# Reshaping a Minibinder Against a Head-Tail Adaptor Protein

We start with a helical minibinder of 80 residues, which lays its third and fourth helices against the strands and a neighbouring loop of a head-tail adaptor protein.

Here is the target: MKAGLLREILEFREEVKSQDRNGFVSNRYETVLTCKASRRKMSAVADKSGVNAMEQFIGSIIVFQVRNYPAIKENQRVVYRGVEYAIKMIDPQRDNTLVITLEKLNT

And here is the starting design: SEEMIRRYFELYKEAIRRGDRELREYVLRRLAAIDPDLGRMFGVYFEDAWLLGEEPDDEDFEKFMEIYRDVVEARRANNQ

Predicted starting complex, target first:
């Protein structure tokens, strides 16, 4: 098991709702997991050509592979290199890892 | 400063080489005192090296610093 195969860091954040003593509900995202990840390549058409209007039209999709942490859930946000992403899909693998598909949040 | 982070990286390698858990925990606390994100990310990134007793090299350190710099820069941009 080589540490070098997991070269990226992901931060998983979850919305936490809290209600103060006055009944006000506040929503914030708190980090529930920081873990190493391996970035997966997209299709070869999007690779180095720079000519892929379909991929740009779909938005910024990034795929990662991570160890199977039970804390990972689809309703979470992921921060990668300081940029927030929504989880679009979690695809469990036979080797007890997860392949997660992320889409960049616009803000 | 990044020079300071490098010096703590060298101490972390020393902790691995000696199997010194107390020194490892000290290094992580000092990094967290500089920046909590730094301490957390460093600990996660180099945990496998500690568990396996394999010293990370300069290439591992430079990759980590690349990631951390991106986090710091994004954090500053979002503080408006």
């Amino acid at each position: 098991m080589k540490a070098g195969l997991l070269r990226e860091i992901l931060e998983f954040r979850e919305e936490v709702k809290s209600q103060d003593r006055n009944g006000f509900v506040s929503n914030r995202y708190e980090t529930v997991l920081t873990c190493k990840a391996s970035r997966r390549k997209m299709s070869a058409v999007a690779d180095k050509s720079g000519v892929n209007a379909m991929e740009q039209f779909i938005g910024s999709i990034i795929v990662f592979q991570v160890r199977n942490y039970p804390a990972i859930k689809e309703n979470q946000r992921v921060v990668y290199r300081g940029v927030e992403y929504a989880i679009k899909m979690i695809d469990p693998q036979r080797d007890n890892t997860l392949v997660i598909t992320l889409e960049k949040l616009n803000t | 400063s990044e020079e300071m982070i490098r010096r703590y990286f060298e101490l972390y390698k020393e902790a691995i080489r000696r199997g010194d858990r107390e020194l490892r925990e000290y290094v992580l606390r000092r990094l967290a005192a500089i920046d909590p994100d730094l301490g957390r990310m460093f600990g996660v990134y180099f945990e496998d090296a500690w568990l396996l007793g394999e010293e990370p090299d300069d290439e591992d350190f430079e990759k980590f610093m690349e990631i951390y710099r991106d986090v710091v820069e994004a954090r500053r941009a979002n503080n408006q």

Binder M41, Y45, F64 and I67 gather around target I9, while binder V44 rests against target T34 and C35. Around this largely nonpolar centre, charged side chains form salt bridges with target E8, E11, K36, R67 and R81.

All structures and binding effects here are model predictions, and experiments might tell a different story. Each mutant is built on the best design so far, the parent sequence, and compared with it. Residues belong to the binder unless marked as the target's.

## R40K, M41I, Y45F and F64K

R40 pairs with target E11 and hydrogen-bonds to target T34, while M41, Y45 and F64 touch target I9. With all four replaced, the mutant ranks worse, and the model cannot place it reliably. A lysine in the nonpolar centre is a plausible cause, though we cannot separate the substitutions.

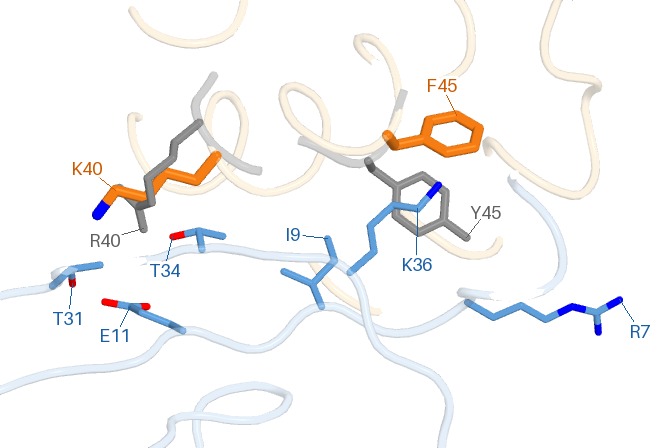
Y45F and R40K, overlaid on the parent's pose near target I9, E11 and T34, with old side chains gray, new ones orange and target residues blue. Here and below, any dashes link polar atoms that lie close in one sampled model; the discussion ignores those that don't recur across predictions.

## R40E and K63Q

Here we reverse the charge that faces target E11 and neutralize K63, which touches target R7 and pairs with target E8. The modelled interaction gets weaker. No dependable pose emerges, perhaps because E40 repels target E11, although this pair alone cannot establish that.

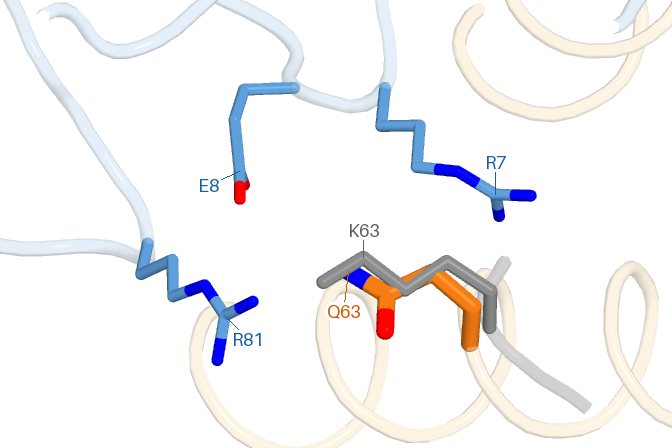
K63Q beside target R7, E8 and R81.

## D48E and L51E

On helix 3, D48 touches target A3 and forms salt bridges with target K36 and R67, whereas L51 has no lasting contact. Make both glutamate, and predicted affinity decreases. The binder's placement becomes uncertain. The longer acid may fit poorly at 48, or losing the leucine may unsettle the binder itself.

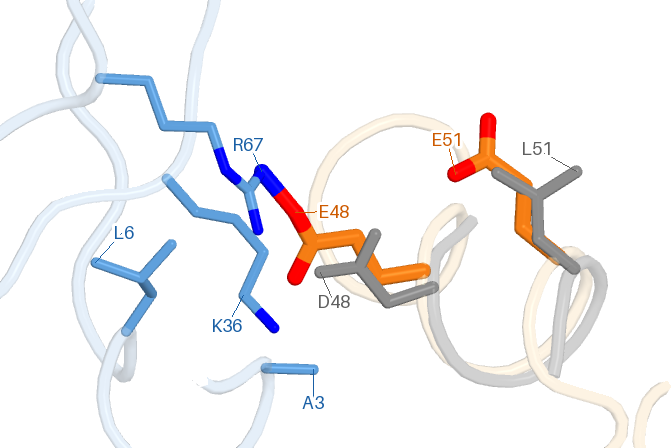
D48E and L51E with target A3, K36 and R67.

## V44P

Now proline replaces the valine lying against target T34 and C35. By the model, this mutant is less likely to bind, and it finds no clear seat. Proline lacks the backbone NH that helical hydrogen bonding needs, so it probably distorts helix 3.

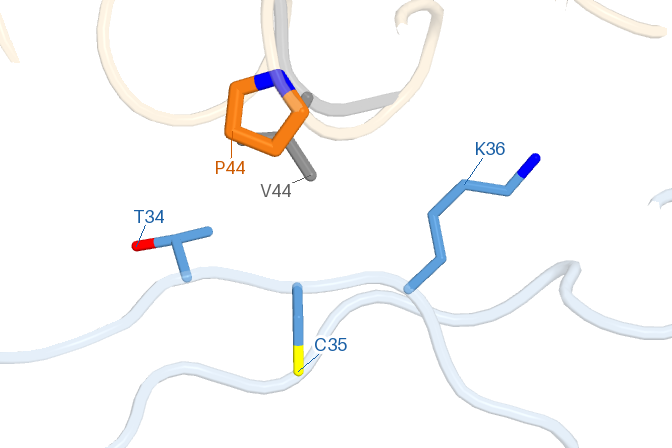
V44P opposite target T34, C35 and K36.

## D48Y and D70E

Both of these aspartates meet positive charges, D48 at target K36 and R67, and D70 at target R81. The modelled interface deteriorates, leaving no trustworthy pose. Tyrosine cannot form salt bridges, which could explain the loss, but lengthening the acid at 70 may contribute.

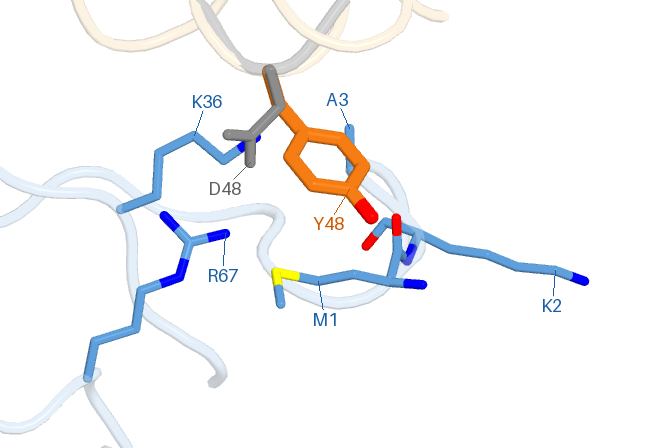
D48Y, superimposed on the parent's pose, near target A3, K36 and R67.

## K63Q

Look again at K63 on helix 4. It touches target R7 and pairs with target E8, but also sits near the positive target R81. With glutamine here, predicted affinity increases greatly, and this becomes the parent sequence.

Q63 stays against target R7 and hydrogen-bonds to its backbone. Elsewhere, Y45 gains contact with target K36, and I67 with target E8. A neutral amide probably suits this arginine-flanked spot well enough to outweigh the lost salt bridge. That also points to R40E as the trouble in the earlier pair.

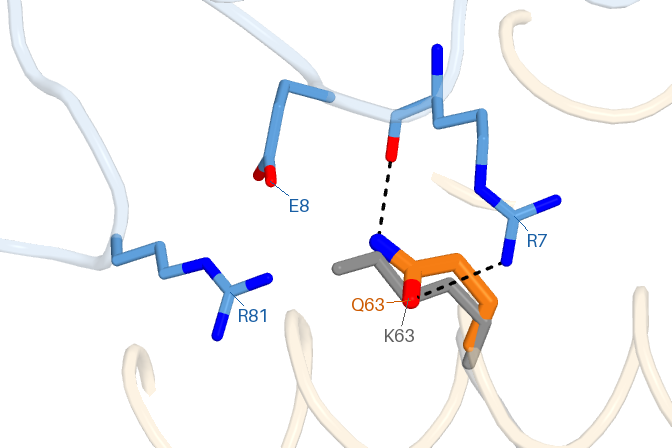
K63Q among target R7, E8 and R81.

## Y45F, L52E, D58E and E59S

Y45 now touches target R7, I9 and K36, while the other three residues have no steady partner on the target. The modelled interface improves, so we carry all four substitutions forward.

F45 still meets target R7 and I9, and its backbone hydrogen-bonds to target K36. E52 grazes target A3, and E58 stays clear. S59 hydrogen-bonds to target R7, which also gains a salt bridge from the unchanged D60. Better engagement of that arginine may be the reason, but no single substitution can claim the credit.

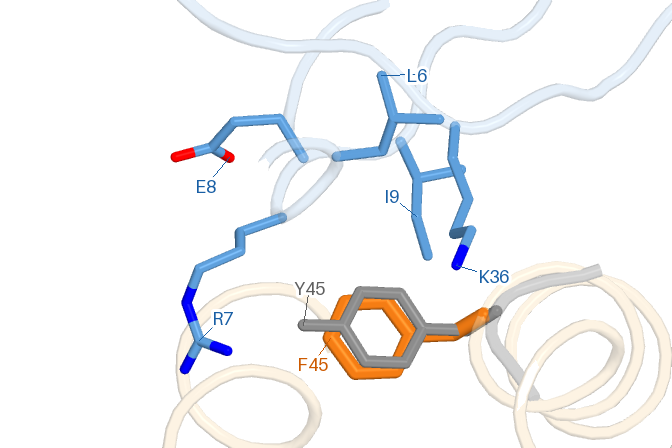
Y45F with target R7, I9 and K36.

## E10L, R24K, A33E and Q63H

E10, R24 and A33 lie on helices 1 and 2, off the interface, while Q63 holds the backbone of target R7. This mutant ranks far worse.

Yet H63 keeps the glutamine's contacts, and E52 gains a hydrogen bond to the backbone of target A3. D48 does lose touch with target A3, and I67 with target E8, but these modest shifts hardly explain so large a drop.

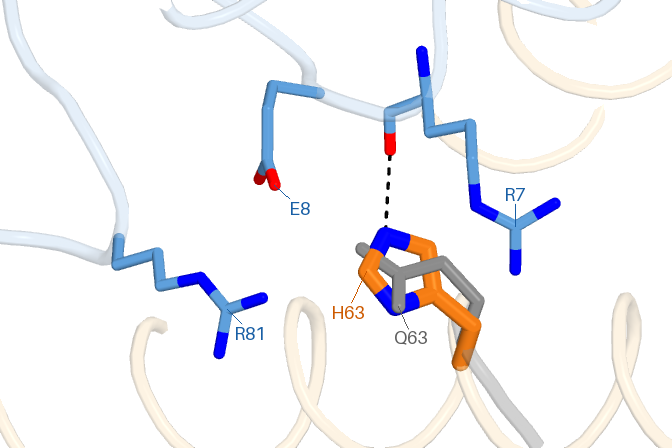
Q63H next to target R7, E8 and R81.

## F45Y, D48E, Q63H and V71Y

All four sites face the target. F45 meets target R7, I9 and K36, D48 pairs with target K36 and R67, Q63 holds target R7, and V71 leans on target R81. The modelled interaction gets much weaker.

Y71 adds a hydrogen bond to target E11 and reaches target V79 and G82, while H63 keeps its hold. However, Y45 loses target R7, E48 loses the bridge to target K36, and I67 parts from target E8. Those losses may outweigh the new contacts.

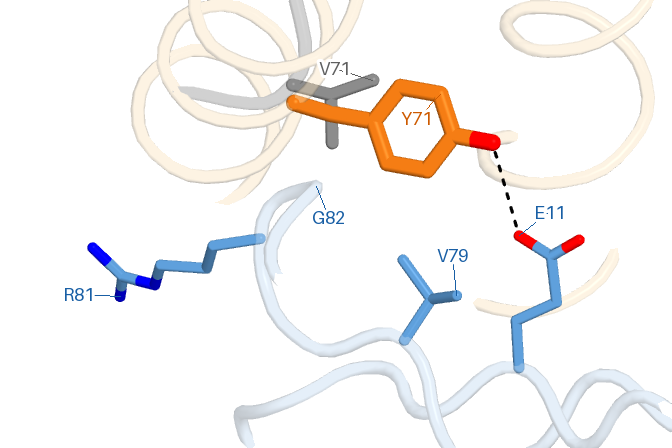
V71Y with target E11, V79, R81 and G82.

## E14L and A33E

Neither E14 on helix 1 nor A33 on helix 2 contacts the target consistently. Predicted affinity is essentially unchanged, and we keep the parent sequence. The new side chains also stay off the interface, which fits that result.

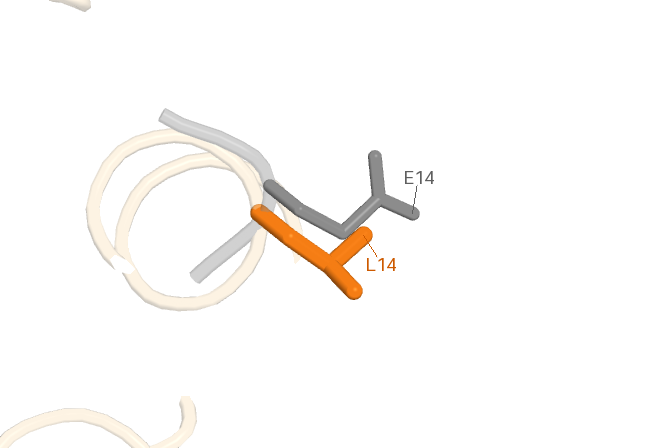
E14L, with no target residue near enough to draw.

## E10L and A33E

This time A33E comes with a leucine in place of E10, another helix 1 residue without a target partner. The mutant ranks better, and both substitutions join the parent sequence.

Neither new residue engages the target, so contacts do not explain the gain; an effect on the binder's own fold is possible. Both also appeared alongside R24K and Q63H, which suggests that one or both of those drove that earlier drop.

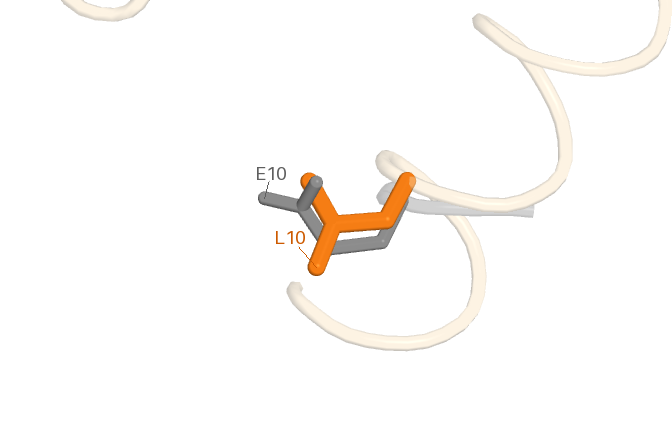
E10L, with the target too distant to be shown.

## D48E

Now we change only D48, the residue touching target A3 and pairing with target K36 and R67. Predicted affinity decreases sharply. E48 retains the salt bridges but loses contact with target A3. Since the charge is the same, the likely issue is geometry: an extra methylene seems to spoil a close fit.

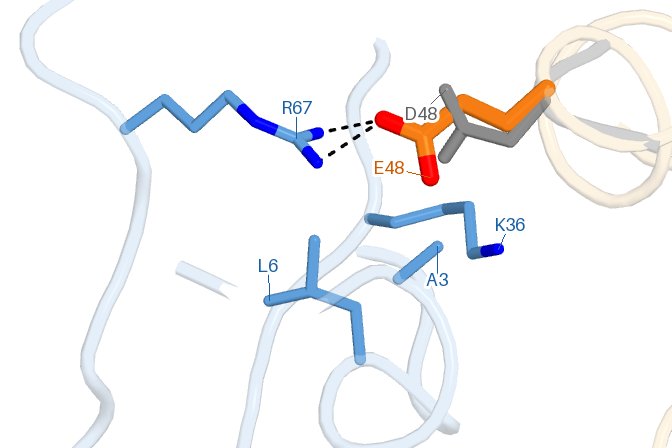
D48E facing target A3, K36 and R67.

## I67D

I67 on helix 4 nestles against target E8, I9 and R81. With aspartate there, the binder is far less likely to bind, by the model, and has no well-defined pose. A short, charged side chain presumably removes nonpolar cover from target I9 while bringing like charge toward target E8.

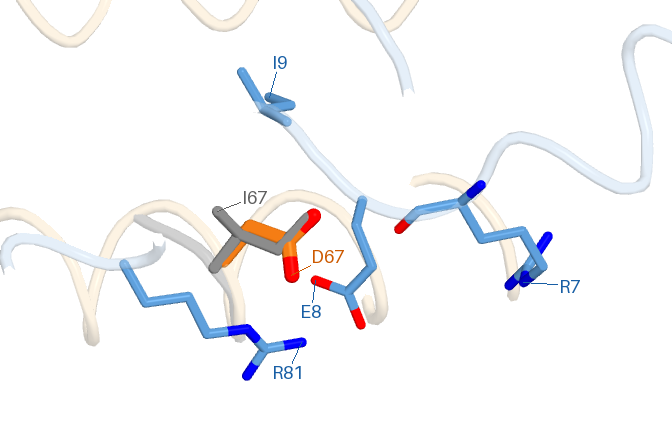
I67D, overlaid on the parent's pose, by target E8, I9 and R81.

## I67V

Take the same isoleucine, against target E8, I9 and R81, and shorten it by one carbon. The modelled interface deteriorates. V67 still touches target I9 and R81 but no longer reaches target E8, suggesting that this position needs length as well as nonpolar character.

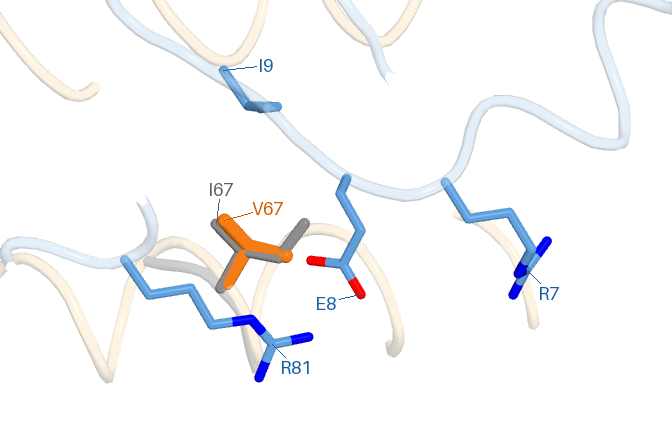
I67V beside target E8, I9 and R81.

## V44E, F45V, Q63A and A74L

V44 covers target T34 and C35, F45 meets target R7 and I9, Q63 bonds to target R7, and A74 sits against target G82. The mutant ranks far worse, and its position on the target is unresolved. A charge at 44, a lost ring, a lost amide and added bulk at 74 could each play a part.

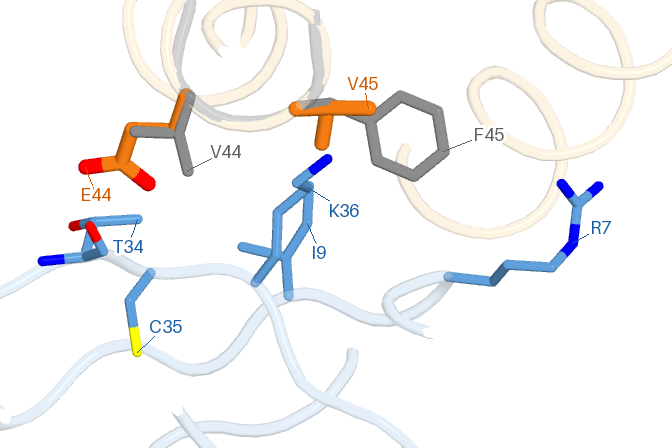
F45V and V44E, placed on the parent's pose, near target R7, I9, T34 and C35.

## V44Y

Here a large aromatic residue replaces the valine against target T34 and C35. The modelled interaction gets much weaker, with no convincing arrangement of the two proteins. Helix 3 probably runs too close to the target strand to leave room for the ring.

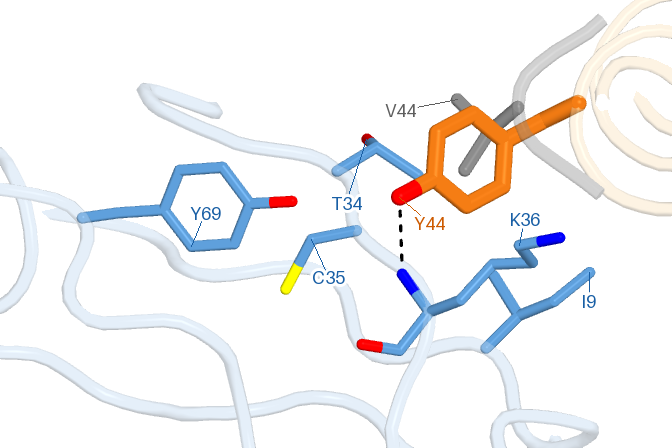
V44Y with target I9, T34, C35 and K36.

## E66D and A74E

Over at the target's loop, E66 forms a salt bridge with target R81, and A74 touches target G82. Predicted affinity decreases. D66 loses the bridge and only brushes the arginine, while E74 contacts target G82 and V83. The shorter acid probably falls short of its partner, though A74E may share the blame.

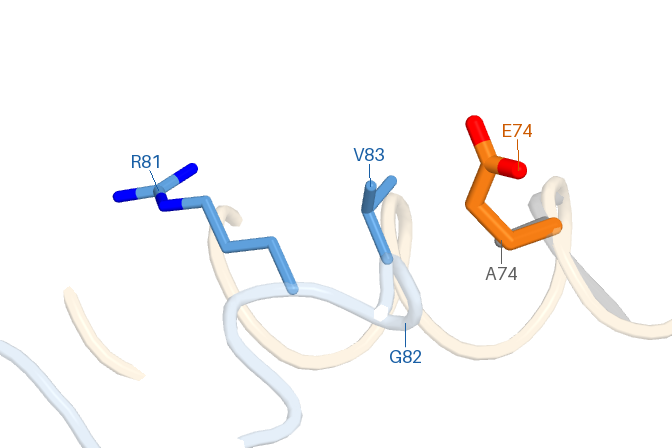
A74E alongside target R81, G82 and V83.

## R40K, D48H, I67L and A74E

R40 engages target E11 and T34, and D48 pairs with target K36 and R67. I67 lies against target E8, I9 and R81, and A74 against target G82. By the model, this mutant is much less likely to bind. It has no reliable pose to inspect, so losing the charge at 48 is only one candidate, alongside the altered side chains at the other sites.

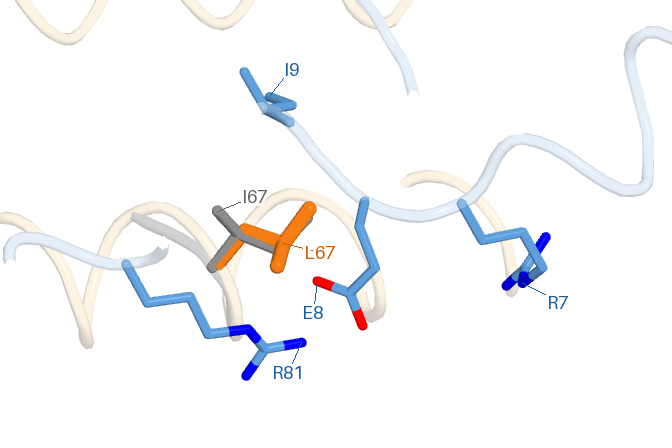
I67L, superimposed on the parent's pose, near target E8, I9 and R81.

## The design with E10L, A33E, Y45F, L52E, D58E, E59S and K63Q

Our best design overall is the parent sequence reached when E10L and A33E are added. It ranks far better than the start, and its interface is predicted with confidence.

Its sequence is: SEEMIRRYFLLYKEAIRRGDRELREYVLRRLAEIDPDLGRMFGVFFEDAWLEGEEPDESDFEQFMEIYRDVVEARRANNQ

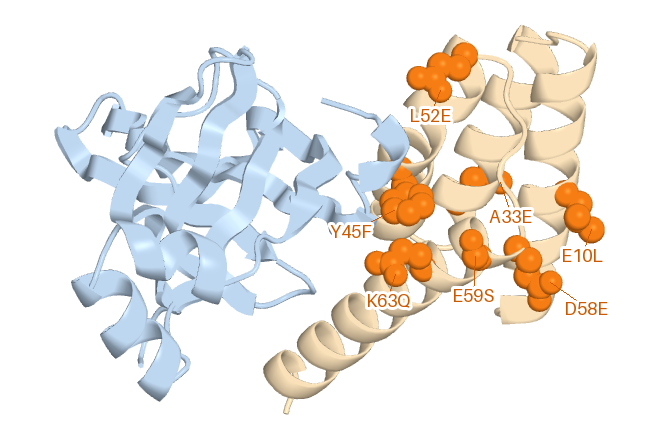
The whole final complex, with the target pale blue, the binder pale orange and side chains that differ from the start as orange spheres.

So what does this target want? The predictions favor a nonpolar centre, with M41, F45, F64 and I67 around target I9, and a compact V44 against target T34 and C35. Single substitutions support valine over proline or tyrosine at 44, and isoleucine over valine or aspartate at 67.

Around that centre, they favor polar side chains of suitable charge and reach. The clearest cases are a short aspartate at 48, facing target K36 and R67, and a neutral glutamine at 63, bonded to the backbone of target R7. With less direct evidence, they favor R40 for target E11, S59 and D60 for target R7, and E66, D70 and V71 around target R81, with a small A74 beside target G82.

The predictions argue against lysine at 63, an acid at 40, charge in the nonpolar centre, and bulk or a helix breaker at 44. They also discourage even conservative changes of length at 48 and 67, where a single carbon is enough to lower predicted affinity.